# Mutating a nanobody against a Listeria IrrE-like protein

The target was an IrrE N-terminal-like domain-containing protein from Listeria, possibly a single domain of it. The site lay mainly on its strands and adjoining loops, and the binder was a 118-residue nanobody.

Target sequence: MWVKKEVADLINKHGTNEPVELCDILGILLISWDMHEDMNGIYKYLRRNKLIYYNNRLPEHRVRFVIAHELAHAILHPNSNAAYLRNTSWTMLSKAEKQAHEFATYLLIHGINRSDYETKKNLLRAIGIPMEMERFI

Starting nanobody: EVQLVESGGGLVQPGGSLRLSCAASDYSFSNYLVGWYRQAPGKGREFVAAILLFDFTLYADSVKGRFTISRDNSKNTVYLQMNSLRAEDTAVYYCAASRPNSRGPAYWGQGTQVTVSS

Folding the sequences together gives this model.
């Protein structure tokens, strides 16, 4: 999948896989605010600014993934606006949302030794990646 | 440090309208992220609406289509226009704000009472 190559290229260029560090390097504004309970985050492109908003009410262990998901839009879909909704089934997700999930997963697992984890689910849980992303590992 | 003062609350009949105001003491308030929250008796504080960078707005589902948040930077003030009010909108409404690149609201007003009843 070309998404995995884009992630690898991004990490090689900037020397980090941390979503917050990448936002800082790329000049992406990262803001937390309370949102509707069904909304995890939003990517906006406004007046030549890339903005990531994430729900202040997110469980702490989920924050990295949500930021990584919205970062995917900044990299892969820079001129579009996108909302990451909680509890949307895989079959109902747009192509762009599926790509953002894939991007976020590859970004966060980069450099992790898979053999350090007994199961894929243990790896996902340890990193804070939703279980539905098992399809990518 | 910024101080926030809400006004415009009161008693209104169902179906009526009110406009809340949030004024700030800091001249740089135009750069702040600003939101409205409410707390009904016996309930937790809940998000109502926010106006973020470049006037991007967010609304709770319960108020979407009825409430409008706006900003007048010349008056250093954020407004919440509340239309089609219902009894369940009865609450103390709080203005909240933070600077960009911070996590969530950092400054809170003292609140203004909104009561919707016949």
């Amino acid at each position: 999948m070309w998404v995995k190559k884009e992630v690898a290229d991004l990490i090689n260029k900037h020397g980090t896989n941390e979503p917050v560090e990448l936002c800082d390097i790329l000049g992406i504004l990262l803001i937390s605010w309370d949102m509707h309970e069904d909304m995890n985050g939003i990517y906006k492109y406004l007046r030549r600014n890339k903005l990531i908003y994430y729900n202040n009410r997110l469980p702490e262990h989920r924050v990295r993934f949500v930021i990584a998901h919205e970062l995917a839009h900044a990299i892969l879909h820079p001129n579009s606006n996108a909302a990451y909704l909680r509890n949307t089934s895989w079959t109902m997700l747009s192509k762009a949302e599926k790509q953002a999930h894939e991007f976020a997963t590859y970004l966060l697992i980069h450099g992790i030794n898979r053999s350090d984890y007994e199961t894929k689910k243990n790896l996902l849980r340890a990193i804070g990646i939703p279980m539905e992303m098992e399809r990518f590992i | 440090e910024v101080q926030l003062v809400e006004s415009g609350g009161g008693l209104v009949q169902p179906g009526g309208s009110l406009r809340l105001s949030c004024a700030a003491s800091d001249y740089s308030f135009s750069n702040y992220l600003v939101g409205w929250y409410r707390q009904a008796p016996g309930k937790g504080r809940e998000f109502v609406a926010a106006i973020l960078l470049f006037d991007f707005t967010l609304y709770a589902d319960s108020v979407k289509g009825r409430f409008t948040i706006s900003r007048d930077n010349s008056k250093n003030t954020v407004y919440l226009q509340m239309n089609s009010l219902r009894a369940e909108d009865t609450a103390v409404y709080y203005c909240a704000a933070s600077r960009p690149n911070s996590r969530g609201p950092a400054y809170w007003g003292q609140g203004t009472q909104v009561t919707v009843s016949s």

Residues are numbered sequentially along each chain, without an antibody numbering scheme. The target's strands offered nonpolar and aromatic side chains, including Ile31, Trp33, Leu46, Leu51 and Tyr53, among polar residues such as Ser32, Asp34 and Asn49. A nearby helix contributed Glu60.

All structures and outcomes here were computed, and none was confirmed by experiment. Each variant was built on the best design so far, the incumbent, and compared with it.

## 1. G104H

G104H in CDR3 decreased predicted affinity. The backbone of Gly104 had hydrogen-bonded to target Ser32, whereas the histidine variant could not be placed reliably. A backbone lying so close to a strand may leave no room for a ring.

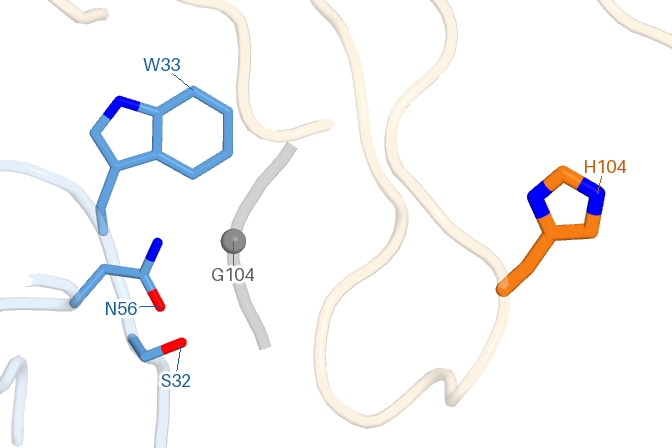
G104H laid onto the incumbent's pose, with the old residue in gray, the new in orange and target Ser32, Trp33 and Asn56 in blue. Here and below, any dashes link polar atoms that lie close in one sampled model; the text follows the consensus of the predictions, so the two can differ.

## 2. R103G

R103G gave a poorer predicted binder. In CDR3, Arg103 had rested against target Ser32, hydrogen-bonded to Asn56 and formed a salt bridge with Glu60. Glycine offers neither reach nor charge and loosens the backbone, which may explain why no dependable pose emerged.

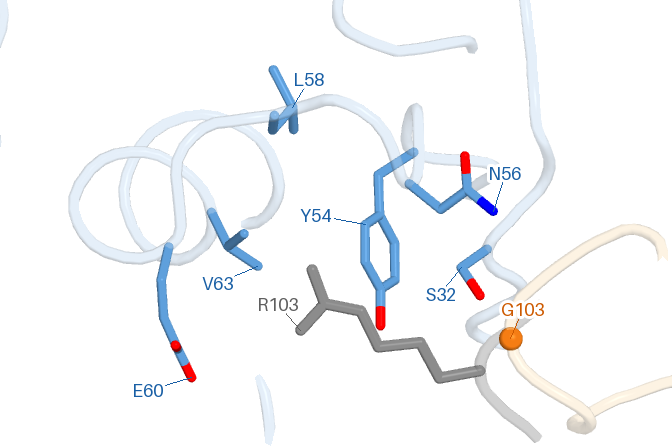
R103G beside target Ser32, Tyr54, Asn56, Leu58, Glu60 and Val63.

## 3. L53R

L53R in CDR2 was computed to be unfavorable. Leu53 had nestled against target Ile31 and Leu51, and with arginine the binding mode became uncertain. Putting a charge against those greasy side chains probably costs hydration with little in return.

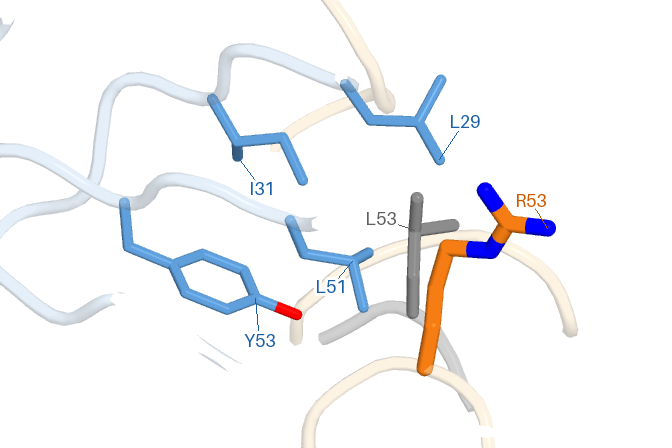
L53R near target Leu29, Ile31, Leu51 and Tyr53.

## 4. G35A

G35A in CDR1 was predicted to diminish binding. Gly35 had only grazed target Trp33, and the alanine variant had no trustworthy pose. The added methyl might crowd the tryptophan, though so faint a contact explains little.

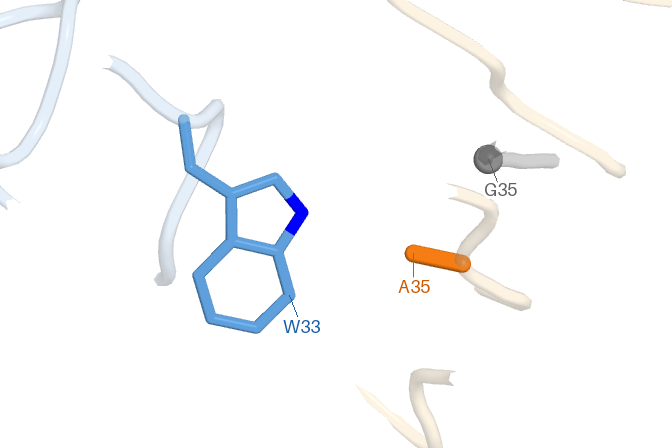
G35A next to target Trp33.

## 5. L33P

L33P in CDR1 was predicted to be harmless but no real gain, so the incumbent stayed. Leu33 had leaned on target Trp33, and proline's nonpolar ring kept that contact while also reaching Ile31. Elsewhere, binder Ser98 settled against Trp33 and Arg103 hydrogen-bonded to the backbone of target Leu58. Extra contacts did not add up to a better design.

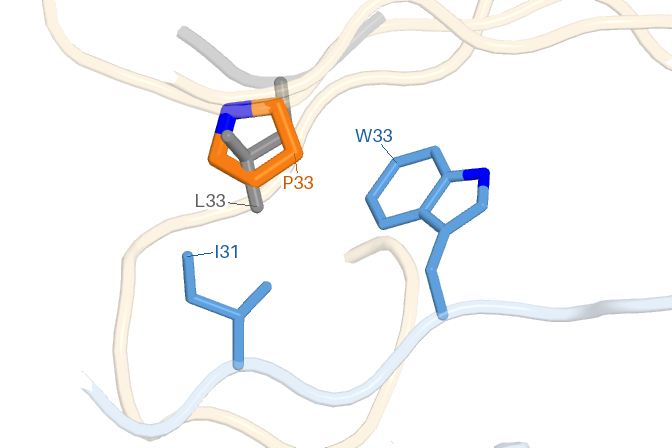
L33P with target Ile31 and Trp33.

## 6. F54S

With F54S in CDR2, predicted affinity decreased. Phe54 had lain against target Leu46, Arg47, Asn49 and Leu51, while the serine variant found no convincing placement. A small polar side chain presumably leaves that patch uncovered.

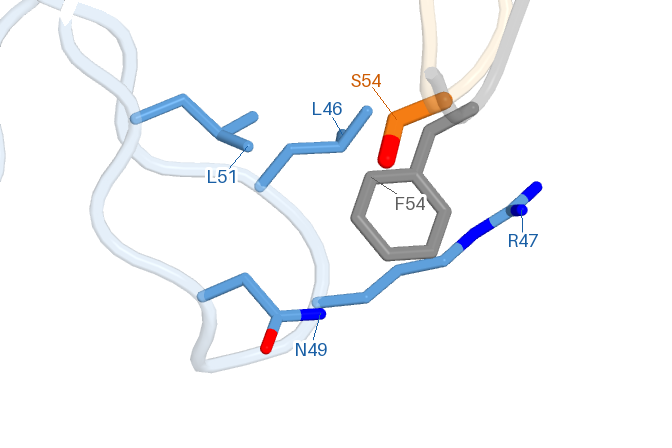
F54S facing target Leu46, Arg47, Asn49 and Leu51.

## 7. S98V

S98V in CDR3 was predicted to be harmful. Ser98 had just brushed target Trp33, and valine left the complex poorly defined. Its branched side chain may have been too bulky there.

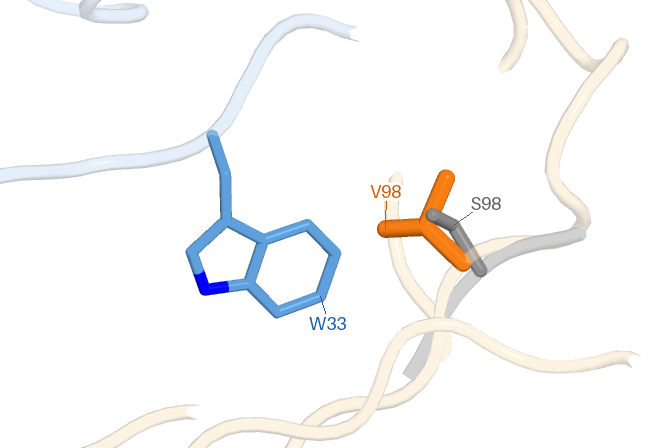
S98V laid onto the incumbent's pose, beside target Trp33.

## 8. S98G

S98G increased predicted affinity and became the incumbent. Like serine, glycine only skimmed target Trp33, and binder Arg103 even lost its salt bridge with target Glu60, so the contacts do not explain the gain. Taken with the valine result, it suggests that less bulk or more backbone freedom suits this position.

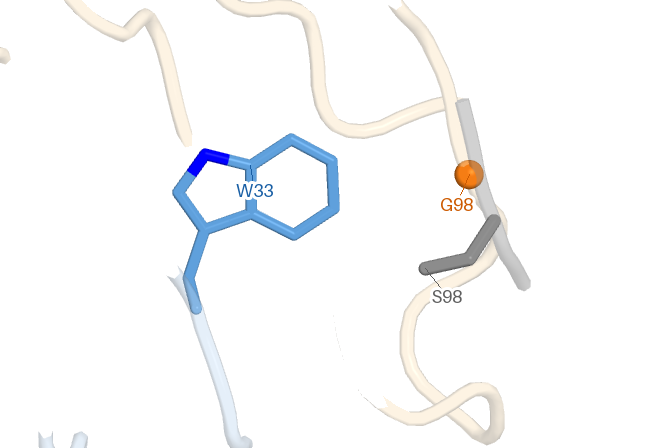
S98G beside target Trp33.

## 9. F54S

F54S, now on the S98G background, was a far poorer predicted binder. Phenylalanine's contacts with target Leu46, Arg47, Asn49 and Leu51 again gave way to an uncertain pose. The change in CDR3 apparently could not make up for the missing ring.

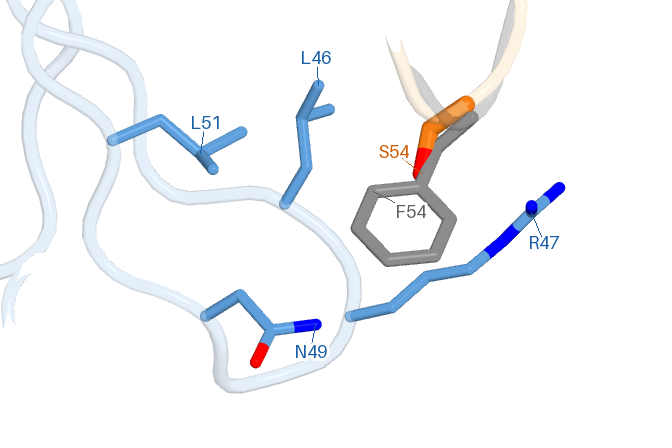
F54S amid target Leu46, Arg47, Asn49 and Leu51.

## 10. G104A

G104A was predicted to diminish binding sharply. Gly104 had made a backbone-to-backbone hydrogen bond with target Ser32, and no reliable complex was found with alanine. Since even a methyl fared badly, as histidine had, the position probably needs glycine's close approach or its unusual backbone angles.

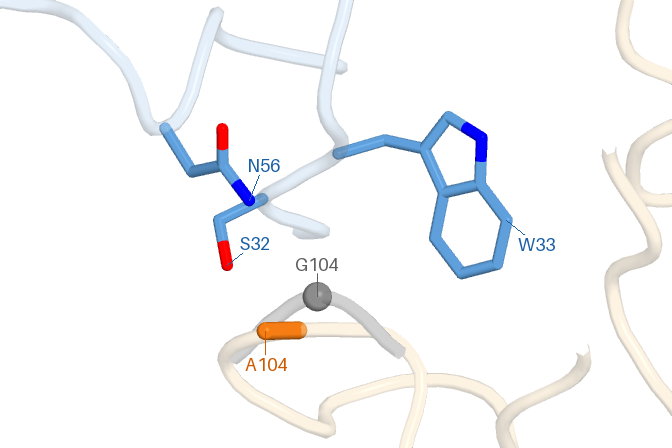
G104A near target Ser32, Trp33 and Asn56.

## 11. F54P

F54P was computed to be strongly unfavorable. Phe54 had covered the target patch around Leu46 and Leu51, but the proline variant could not be positioned with confidence. Proline has little reach and may also have distorted CDR2.

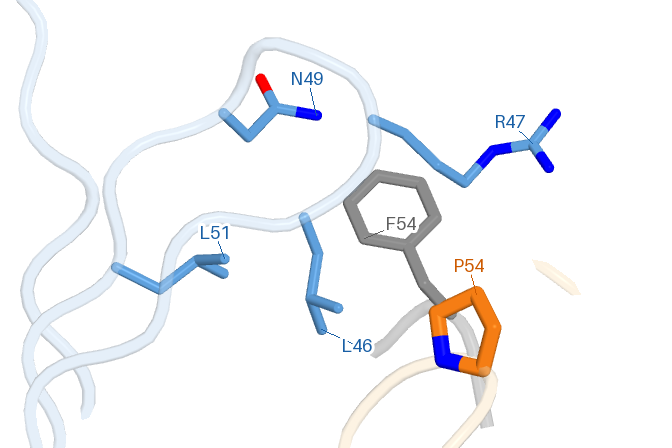
F54P with target Leu46, Arg47, Asn49 and Leu51.

## 12. F54L

Predicted affinity decreased steeply with F54L. Leucine retained the nonpolar character that suits target Leu46 and Leu51, yet the pose seen with phenylalanine was no longer dependable. Greasiness alone seemed insufficient, pointing to a need for a broad, flat ring.

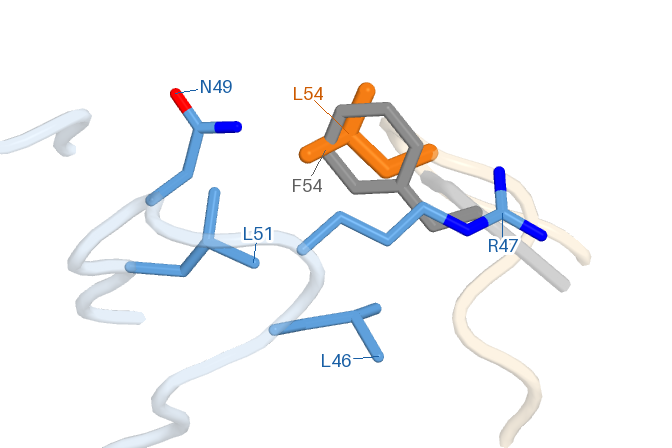
F54L opposite target Leu46, Arg47, Asn49 and Leu51.

## 13. P105L

P105L in CDR3 was predicted to be very harmful. Pro105 had sat against target Trp33, and leucine left the binding mode unresolved. Proline likely supplies both a compact surface for the tryptophan and a stiff backbone next to Gly104.

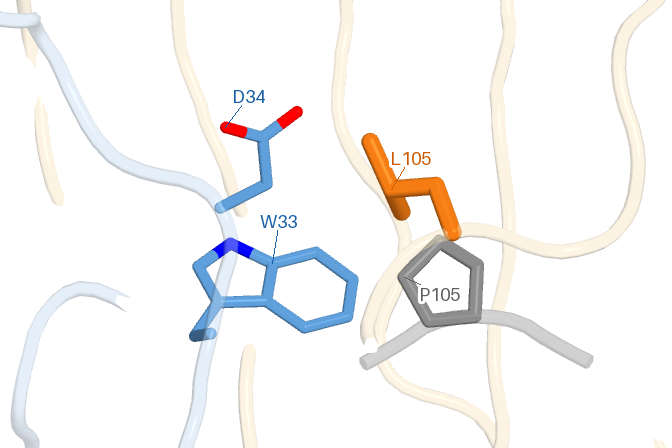
P105L beside target Trp33 and Asp34.

## 14. L33V

L33V produced a much poorer predicted binder. Binder Leu33 had contacted target Trp33, whereas valine yielded no credible pose. Shorter length alone is an unlikely cause, since compact proline had been tolerated, albeit before S98G.

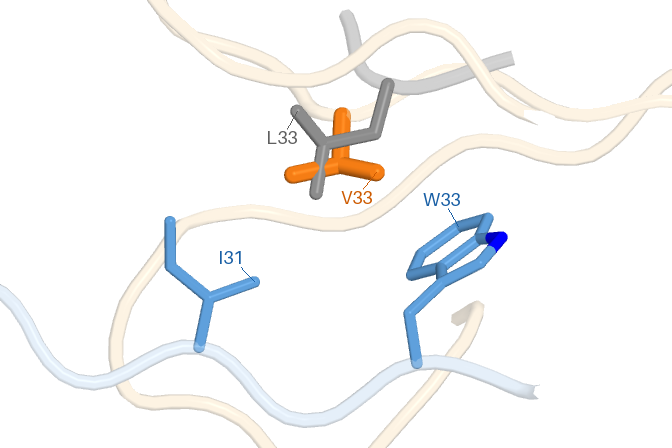
L33V near target Ile31 and Trp33.

## 15. L33I

L33I was also computed to be highly unfavorable. Isoleucine matches leucine in size, yet the arrangement against target Trp33 became uncertain. Valine and isoleucine both branch at the beta carbon, unlike leucine and proline, so that extra bulk beside the backbone may be the problem.

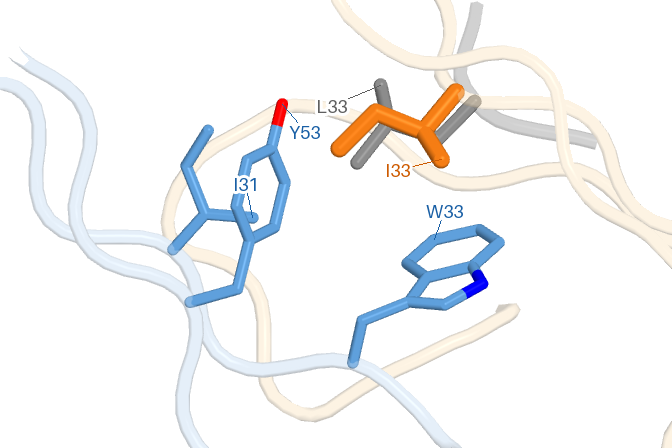
L33I with target Ile31, Trp33 and Tyr53.

## 16. F54Y

F54Y was predicted to boost binding and joined S98G in the incumbent. Tyrosine kept phenylalanine's contacts with target Leu46, Arg47, Asn49 and Leu51 and added a hydrogen bond to Asn49. Binder Arg103 also regained its salt bridge with target Glu60. An aromatic ring with a polar tip plausibly suits this partly polar patch, consistent with serine, proline and leucine all faring worse.

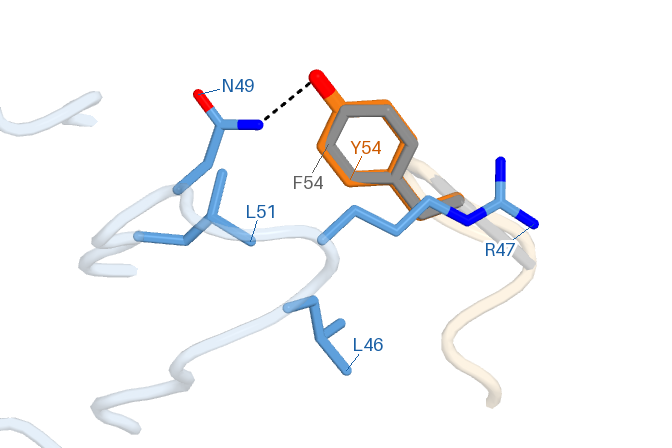
F54Y among target Leu46, Arg47, Asn49 and Leu51.

## 17. S102N

S102N in CDR3 was predicted to be helpful and was carried forward with S98G/F54Y. Both serine and asparagine made only glancing contact with target Ser32, and the differences appeared in the nanobody's framework. There, Tyr37 traded its earlier hydrogen bond to target Asp34 for bonds to that residue's backbone and to Trp33, while Phe47 shifted from target Asp34 to His36. The benefit may have been indirect, as the contacts at position 102 do not account for it.

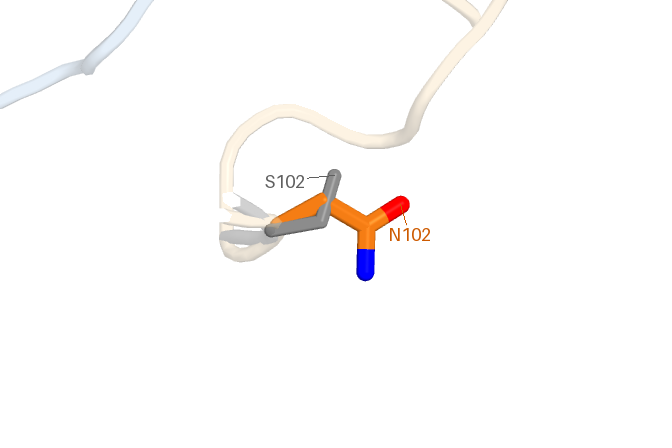
S102N, with no target residue close enough to be drawn.

## 18. P105L

On the F54Y/S98G/S102N background, P105L greatly decreased predicted affinity. Pro105 now lay against target Asp34 as well as Trp33, and leucine again gave no reliable pose. The repeat supported the idea that proline's shape and rigidity matter here.

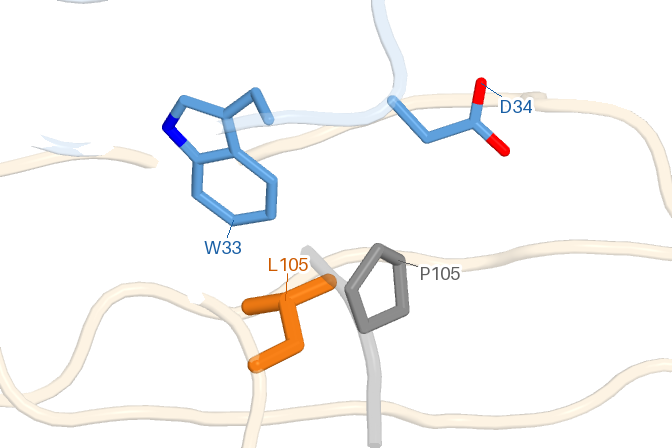
P105L next to target Trp33 and Asp34.

## What this target wants

The best design carried F54Y/S98G/S102N. It was a far better predicted binder than the start, and its interface was modelled with confidence.

Final nanobody: EVQLVESGGGLVQPGGSLRLSCAASDYSFSNYLVGWYRQAPGKGREFVAAILLYDFTLYADSVKGRFTISRDNSKNTVYLQMNSLRAEDTAVYYCAAGRPNNRGPAYWGQGTQVTVSS

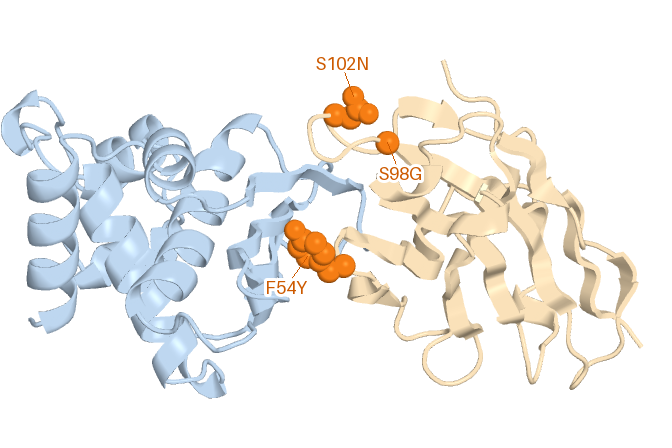
The final complex, with the target in pale blue, the binder in pale orange and the side chains that differ from the start as orange spheres.

The predictions favor a binder that surrounds target Trp33 with closely fitted side chains. These came from Leu33, Leu52 and Pro105, with a hydrogen bond from Tyr37. Position 33 tolerated proline, while position 105 preferred proline to leucine on both backgrounds tested.

In CDR2, they favor an aromatic ring at position 54, ideally tyrosine, to cover target Leu46 and Leu51 and bond to Asn49. Position 53 appears to need a nonpolar residue against target Ile31. Binder Phe56 and Leu58 extended the packing over target Ile42, though neither was varied.

In CDR3, they favor glycine at 104 for backbone pairing with target Ser32, and arginine at 103, within reach of target Asn56 and Glu60. Glycine at 98 and asparagine at 102 were also preferred, for less clear reasons.

The predictions argue against added bulk at binder positions 35, 98 and 104, beta-branching at 33, arginine at 53, and stripping away the ring at 54 or the side chain at 103.